Nanobody design against a RelE/ParE family toxin

Target, a type II toxin-antitoxin system RelE/ParE family toxin from a Dehalococcoidia bacterium: MLAEVRWTPFADSQYQALTRRFPRARAAIDGALRTIGVAGRQLPVAPNSGGLRTVETRRLASVPHLVLIFSEDSEGVFWVEEIRLLQRPAP

Starting nanobody (VHH): QVQLVESGGGLVQAGGSLRLSCVVSGSIPSSSVMGWYRQAPGKQRELVAAIITEDNTLYVDSVKGRFTISKDNAKKTVYLQMNSLKPEDTADYFCNLRVYTYDSKNVWGQGTQVTVSS

Computed backbone of the complex, before any changes:
Amino acid sequence: MLAEVRWTPFADSQYQALTRRFPRARAAIDGALRTIGVAGRQLPVAPNSGGLRTVETRRLASVPHLVLIFSEDSEGVFWVEEIRLLQRPAP
Amino acid sequence: QVQLVESGGGLVQAGGSLRLSCVVSGSIPSSSVMGWYRQAPGKQRELVAAIITEDNTLYVDSVKGRFTISKDNAKKTVYLQMNSLKPEDTADYFCNLRVYTYDSKNVWGQGTQVTVSS
């Protein structure tokens, strides 16, 4: 089941700042959005989060590794609530 | 701008086969998902099949084993091979392209009618 994916104002502002600094983050975030839209309900709810799910972007050169935090509303629309920088050591 | 043009619908007897085609004009973004939906009179439009990659496809239960979605990237065309057709498959069939980017898009074709007679 394909789902619509939307952005909260907070996540939208993070996206704008992040992609201004790291334009190549757009491609990594696009891939994560597709994962949400195609399979978001299959992703586990984070413990003690009140229903939030996460998806990591794939790793790209010169792009920070990111996690998108998202929720599902009563209409079955997914909302990107927050983007966080996932600081892992590069391989 | 992206446009979708369906073809291949028509009248077919139960047990027969049809192949629907959907040609995409313009560039297909890498985060897009293409699919086929159908709408029978008086019913809501429902997903029939979607293709994320050549190896990652989705089907509604009522068509599994009978319908196959595929794509030809060189021709920018998505196909729905419909076998063992039943009268309950009668509907308007719509090609869809959903673009999963920040600037998301949801593009529909005009539809192609499939009528399955008993």

The site spans the target's N-terminal loop, strand residues V5 and W7, and helical stretches D12 to Q16 and D30 to V38. The binder reaches it with S31 and V33 in CDR1, I52 in CDR2, and Y100, T101 and Y102 in CDR3. Numbering runs sequentially along each chain and follows no antibody scheme.

All structures and outcomes here are computed, not measured, and real binding may differ. Each design makes replacements in the template, the best binder so far, which is initially the starting nanobody.

1. R98->Y + Y100->F changes CDR3. R98 grazes target L2, A3 and E4, while Y100 hydrogen-bonds to the target's A3 backbone and rests against V5, L33, R34 and G37. Should the pair be adopted, the target is predicted to be held far more weakly. No reliable bound structure emerges. Losing the hydroxyl and the positive charge may both matter, but this design cannot separate them.

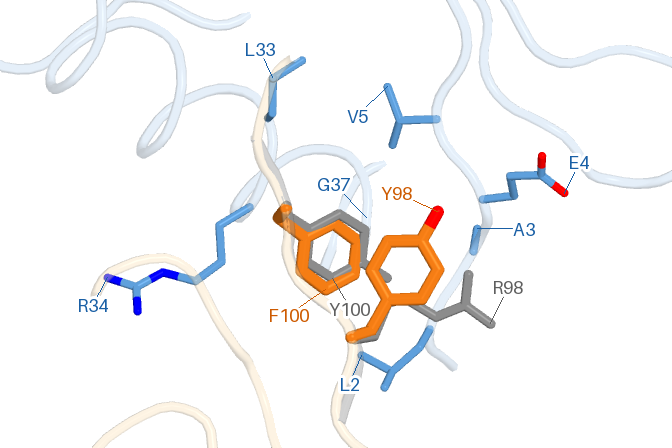
R98->Y + Y100->F near target A3, E4, V5 and R34, with old side chains gray, new ones orange and target residues blue. Here and below, any dashes link polar atoms that lie close in one sampled model; a bond that most other predictions lack is treated as absent in the text.

2. R98->G removes the side chain that brushes target L2, A3 and E4. The modelled association is disfavored relative to the template. G98 only skims target M1, and contacts shift elsewhere: binder Y37 and L47 reach the N-terminal loop, while S31 loses its hydrogen bond to the target's D30 backbone. Glycine may loosen the base of CDR3.

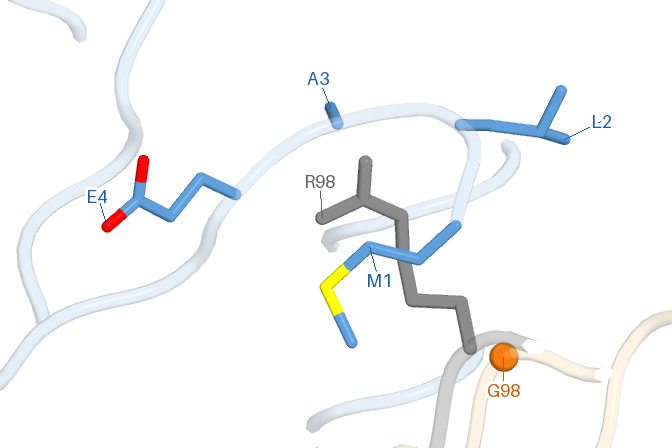
R98->G beside target M1, L2, A3 and E4.

3. S31->L + I52->Y enlarges two side chains. S31 touches target D30 and bonds to its backbone, and I52 lies against target R34 and V38. Relative to the template, the predicted association is unchanged. L31 trades the hydrogen bond for contact with R34, and Y52 keeps the same partners. Added packing may just offset the lost bond, and neither replacement is kept.

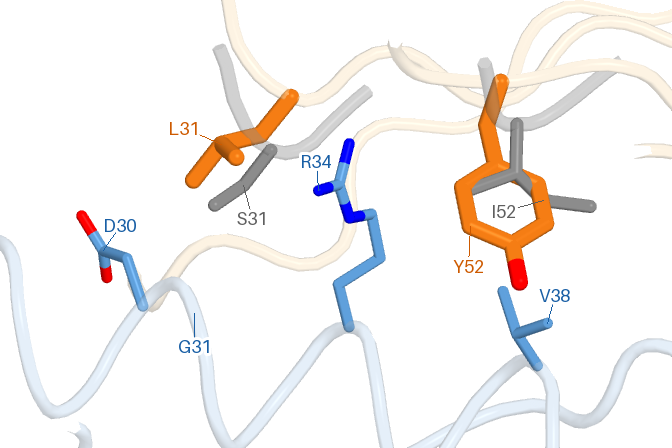
S31->L + I52->Y with target D30, G31, R34 and V38.

4. D103->R reverses the charge of a CDR3 residue with no lasting target contact. Binding rises, per model, and this becomes the template. R103 makes no lasting contact either, but binder R98 gains a hydrogen bond to the target's A3 backbone as S31 loses its bond to target D30. The benefit is probably indirect, through loop shape or overall charge.

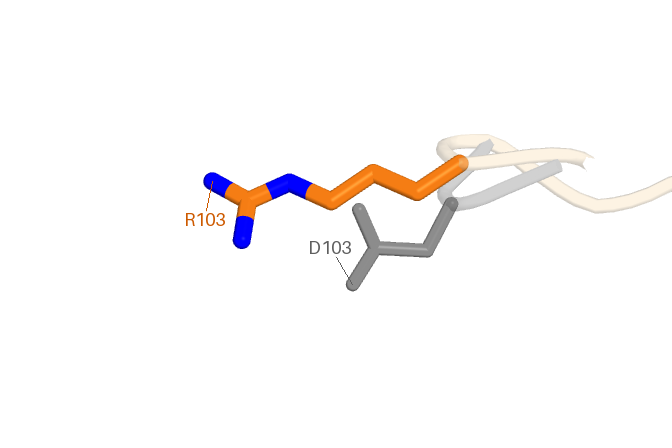
D103->R, with no target residue near enough to draw.

5. L58->W puts a large ring in CDR2, where leucine lightly touches target L2 and V38. The variant should bind about as well as the template, by prediction. W58 only brushes target M1, apparently too little to matter, and the template stays.

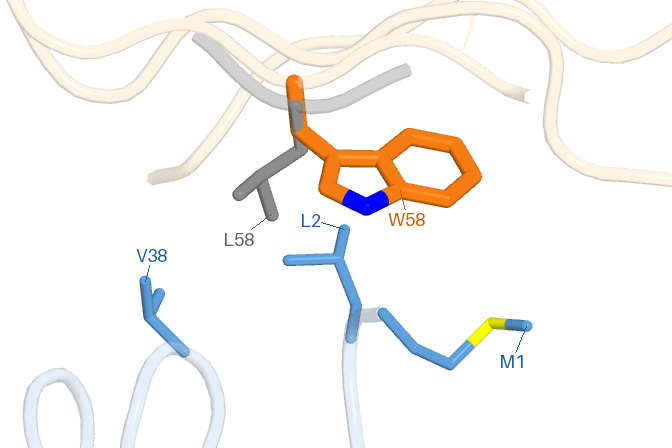
L58->W near target M1, L2 and V38.

6. P29->S replaces a CDR1 proline that has no stable contact with the target. Should it be adopted, a weaker hold is expected. S29 also stays clear, yet binder S31 leaves target D30 and binder R98 loses its bond to target A3. Proline's rigidity may help position the residues that do make contact.

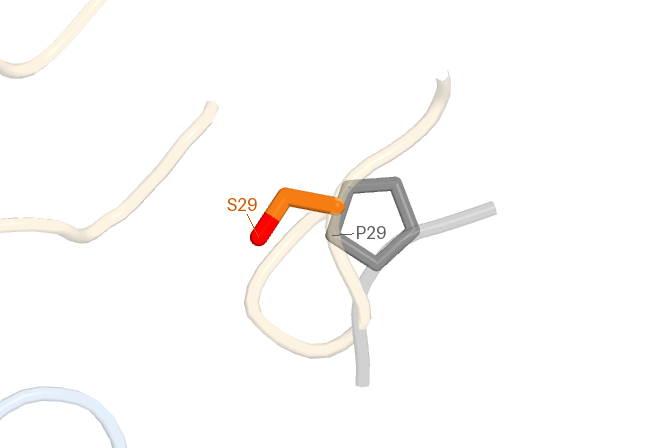
P29->S, with no target residue within drawing range.

7. T53->D + R98->K alters CDR2 and CDR3. T53 has no regular partner, and R98 bonds to the target's A3 backbone. The computed association is favored over the template, and both replacements carry forward. D53 forms a salt bridge with target R34, K98 forms one with target E4, and the binder's I52 backbone also bonds to R34. Complementary charges are the likely reason, though neither replacement can be credited alone.

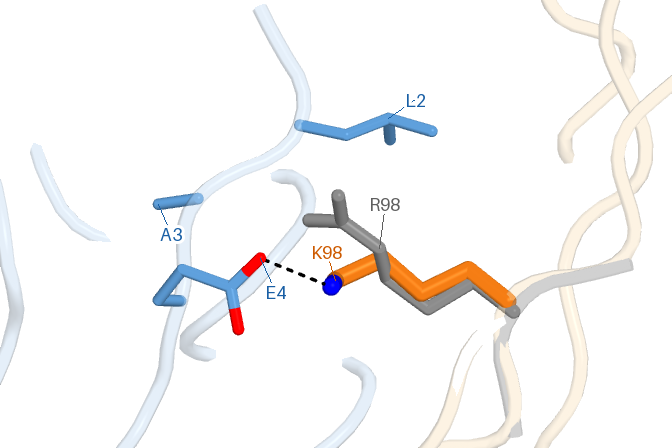
R98->K beside target L2, A3 and E4.

8. L58->V shortens a side chain that now grazes target M1 and L2. Relative to the template, this does not alter the modelled association. V58 falls out of contact, suggesting that leucine contributes little here. The template keeps L58.

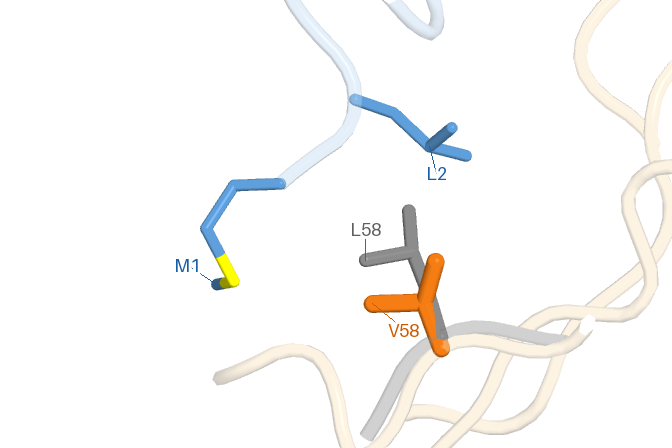
L58->V near target M1 and L2.

9. S32->F + Y102->S changes CDR1 and CDR3. The S32 backbone bonds to target R34, while Y102 lies against target W7, D12 and Y15 and hydrogen-bonds to D12 and Q16. Binding drops sharply, per model. The binder can no longer be placed with confidence. Stripping away the tyrosine's contacts is a plausible cause, but crowding at position 32 could contribute.

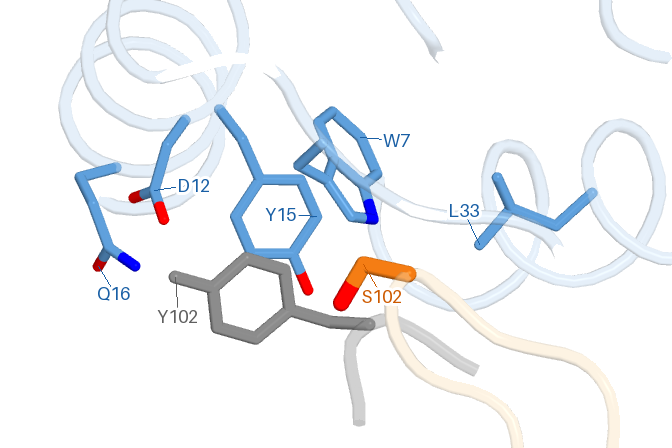
Y102->S drawn on the template's pose, with target W7, D12, Y15, Q16 and L33.

10. L58->W is tried on the present template, where leucine makes glancing contact with target M1 and L2. The variant is expected to bind more tightly, and it becomes the template. W58 now settles against M1, and the binder's framework residue L47 gains contact with L2. The same replacement is neutral in design 5, so D53 and K98 may seat the binder where the ring can cover this hydrophobic end.

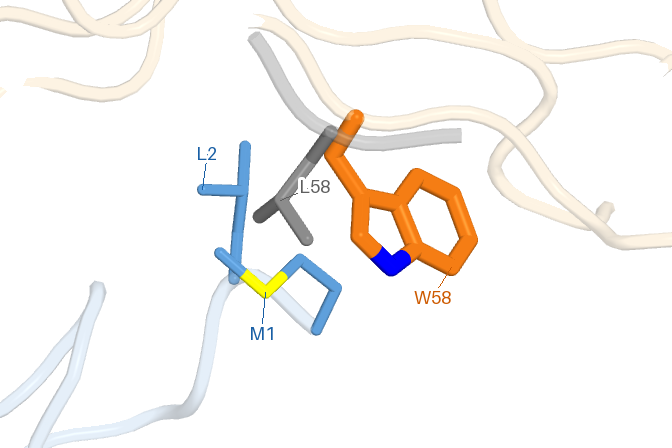
L58->W beside target M1 and L2.

11. Y100->F removes only the hydroxyl that bonds to the target's A3 backbone. Should it be adopted, the target is predicted to be held more weakly. The ring still meets target L33, R34 and G37, but the bond and the V5 contact are gone, and binder L47 leaves target M1 and L2. The hydroxyl seems to help secure the N-terminal loop.

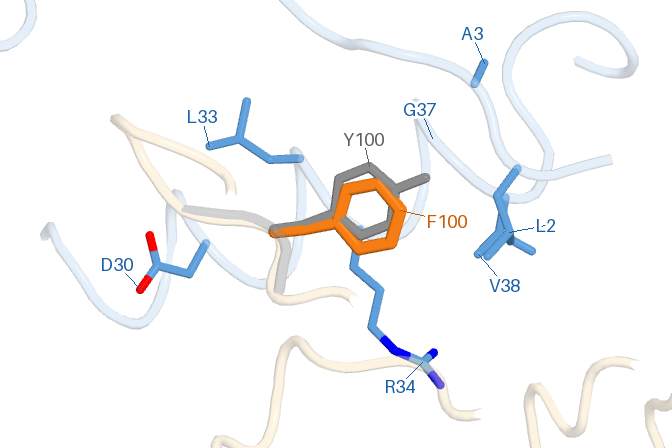
Y100->F among target L2, A3, L33, R34 and G37.

12. Y100->F + Y102->H replaces the tyrosine bonded to target A3 and the one bonded to target D12 and Q16. The predicted association is disfavored relative to the template. F100 keeps its packing without the A3 bond. H102 still touches target W7 and Y15 and bonds to D12, but misses Q16. Since Y100->F alone is unfavorable, histidine's share is unclear.

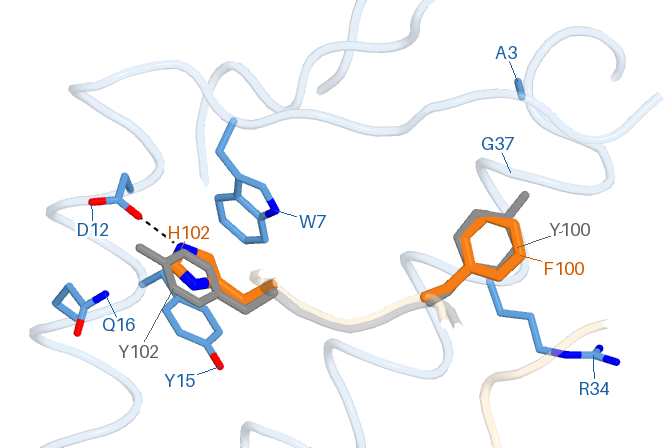
Y100->F + Y102->H with target A3, W7, D12, Y15, Q16 and R34.

13. T101->A trims the residue between these tyrosines, which leans on target D30. The computed association is unchanged relative to the template, which keeps T101. A101 only skims target D30 and L33, so threonine's packing appears to add little.

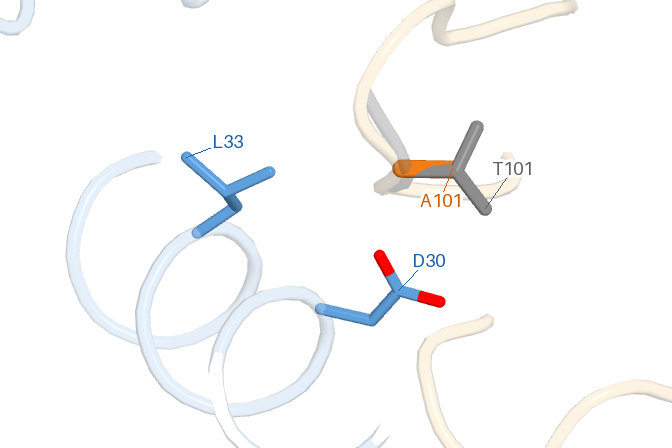
T101->A near target D30 and L33.

14. S32->K places a long, positive side chain where the binder's backbone bonds to target R34. Binding drops, per model. That bond survives and binder S31 regains its bond to target D30, so the contacts do not explain the loss. Extra bulk, or like charge near R34, may be responsible.

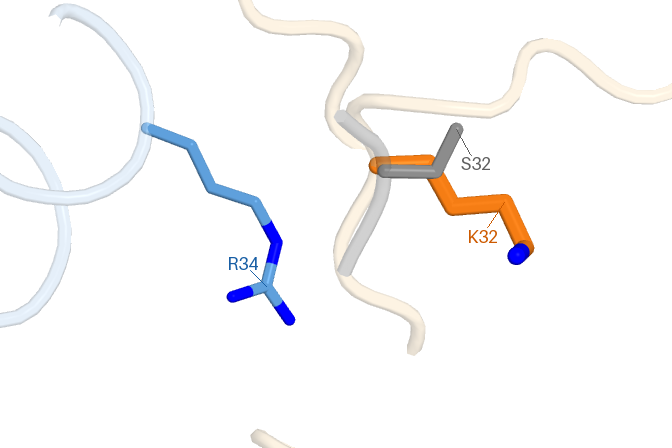
S32->K beside target R34.

15. T101->S takes a methyl group from the residue resting on target D30. The variant is expected to bind as well as the template, and is not kept. S101 brushes target D30 and L33, again suggesting a tolerant position. The salt bridge from binder K98 to target E4 also disappears, at no evident cost.

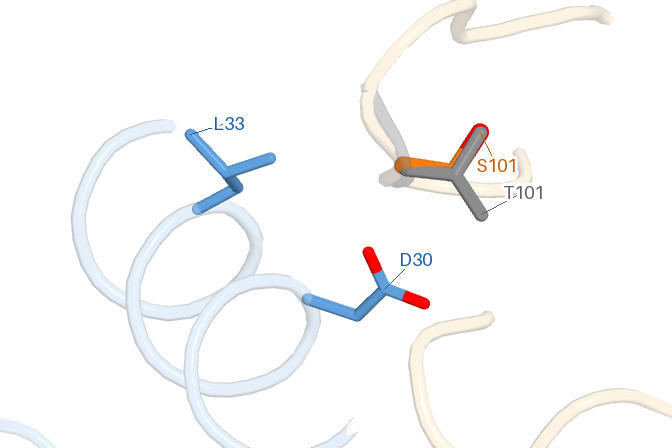
T101->S near target D30 and L33.

16. Y100->D puts a short acid in place of the tyrosine that bonds to target A3 and covers V5, L33, R34 and G37. Should it be adopted, a far weaker hold is predicted. No dependable complex results. Aspartate presumably leaves the ring's space empty and brings charge onto a largely nonpolar surface.

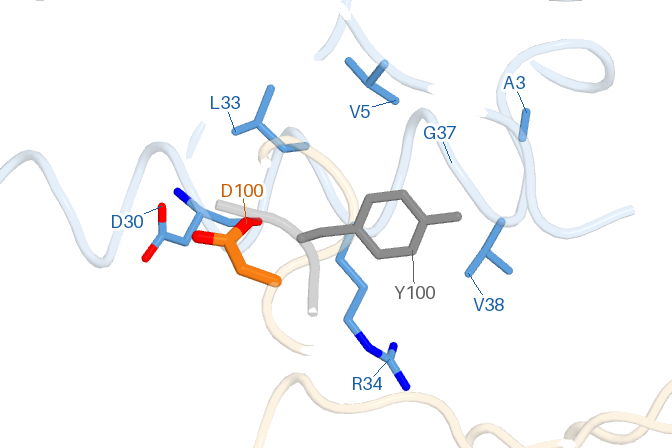
Y100->D drawn on the template's pose, with target A3, V5, L33, R34 and G37.

17. K98->H replaces the lysine paired with target E4. The modelled association is disfavored relative to the template. H98 makes no lasting contact, probably because it is shorter and mostly uncharged. Design 15 loses the same salt bridge without penalty, so positive charge near E4 may matter more than a fixed pairing.

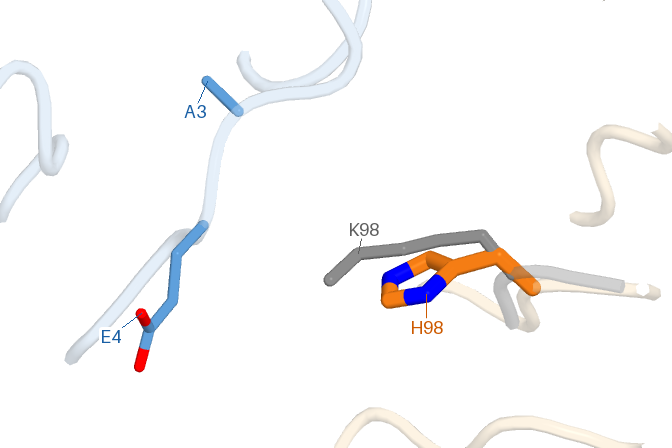
K98->H beside target A3 and E4.

18. S32->T adds a methyl group to the residue whose backbone bonds to target R34. Relative to the template, this weakens the predicted association. The bond remains, and no contact change accounts for the result. Together with S32->K, it suggests little room for anything larger than serine.

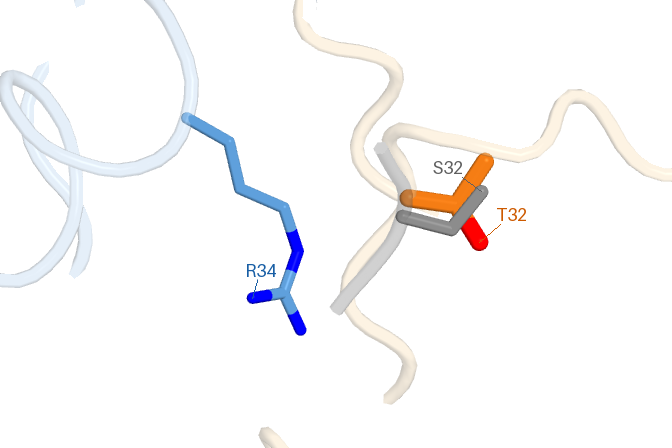
S32->T beside target R34.

19. Y102->R puts a positive charge where the tyrosine meets target W7, D12, Y15 and Q16. Binding drops, per model. R102 forms a salt bridge with D12 and still reaches Y15 and Q16, but leaves W7. Binder I52 and D53 also lose their polar links to target R34. The new charge pair apparently cannot repay these losses.

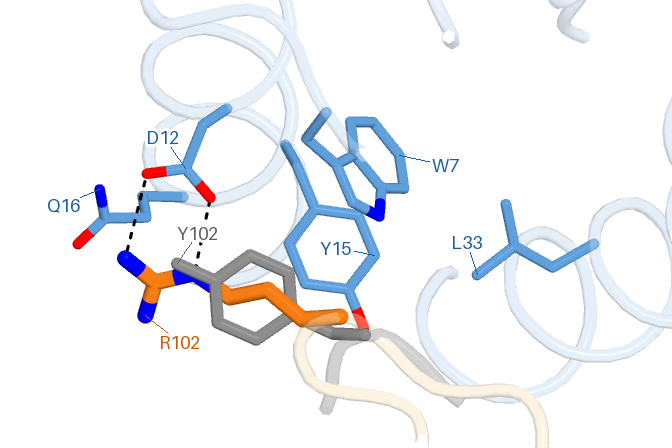
Y102->R with target W7, D12, Y15, Q16 and L33.

The best overall is design 10, which carries T53->D + L58->W + R98->K + D103->R. It is predicted to bind far better than the starting nanobody, and its interface is modelled with confidence.

Final sequence: QVQLVESGGGLVQAGGSLRLSCVVSGSIPSSSVMGWYRQAPGKQRELVAAIIDEDNTWYVDSVKGRFTISKDNAKKTVYLQMNSLKPEDTADYFCNLKVYTYRSKNVWGQGTQVTVSS

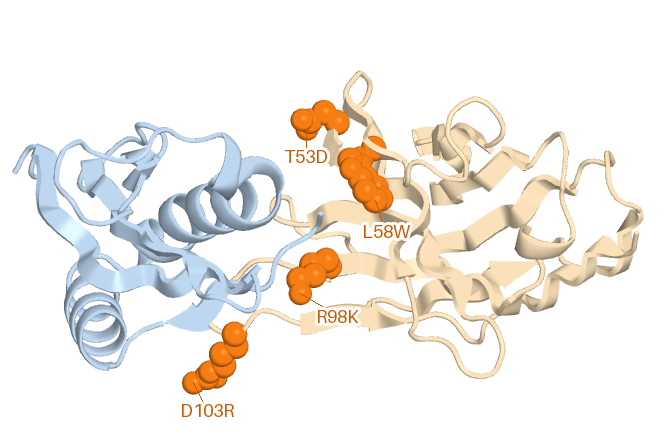
The final complex, with the target pale blue, the binder pale orange and side chains that differ from the start as orange spheres.

The predictions favor a binder built around two CDR3 tyrosines, each combining ring packing with hydrogen bonding. Y100 covers target V5, L33, R34 and G37 while bonding to the A3 backbone, and Y102 lies against target W7 and Y15 while bonding to D12 and Q16. Around them, the favored charges are an acid at binder position 53 facing target R34 and a lysine at 98 facing target E4, introduced together, plus an arginine at 103 that seems to act indirectly. With these in place, a tryptophan at 58 joins binder L47 over the target's hydrophobic N-terminus.

Binder position 101 tolerates alanine or serine, and larger residues at 31 and 52 together bring no predicted gain. The predictions argue against replacing either tyrosine, even Y100 with phenylalanine, and against enlarging S32, exchanging P29 for serine, or putting glycine or histidine at 98.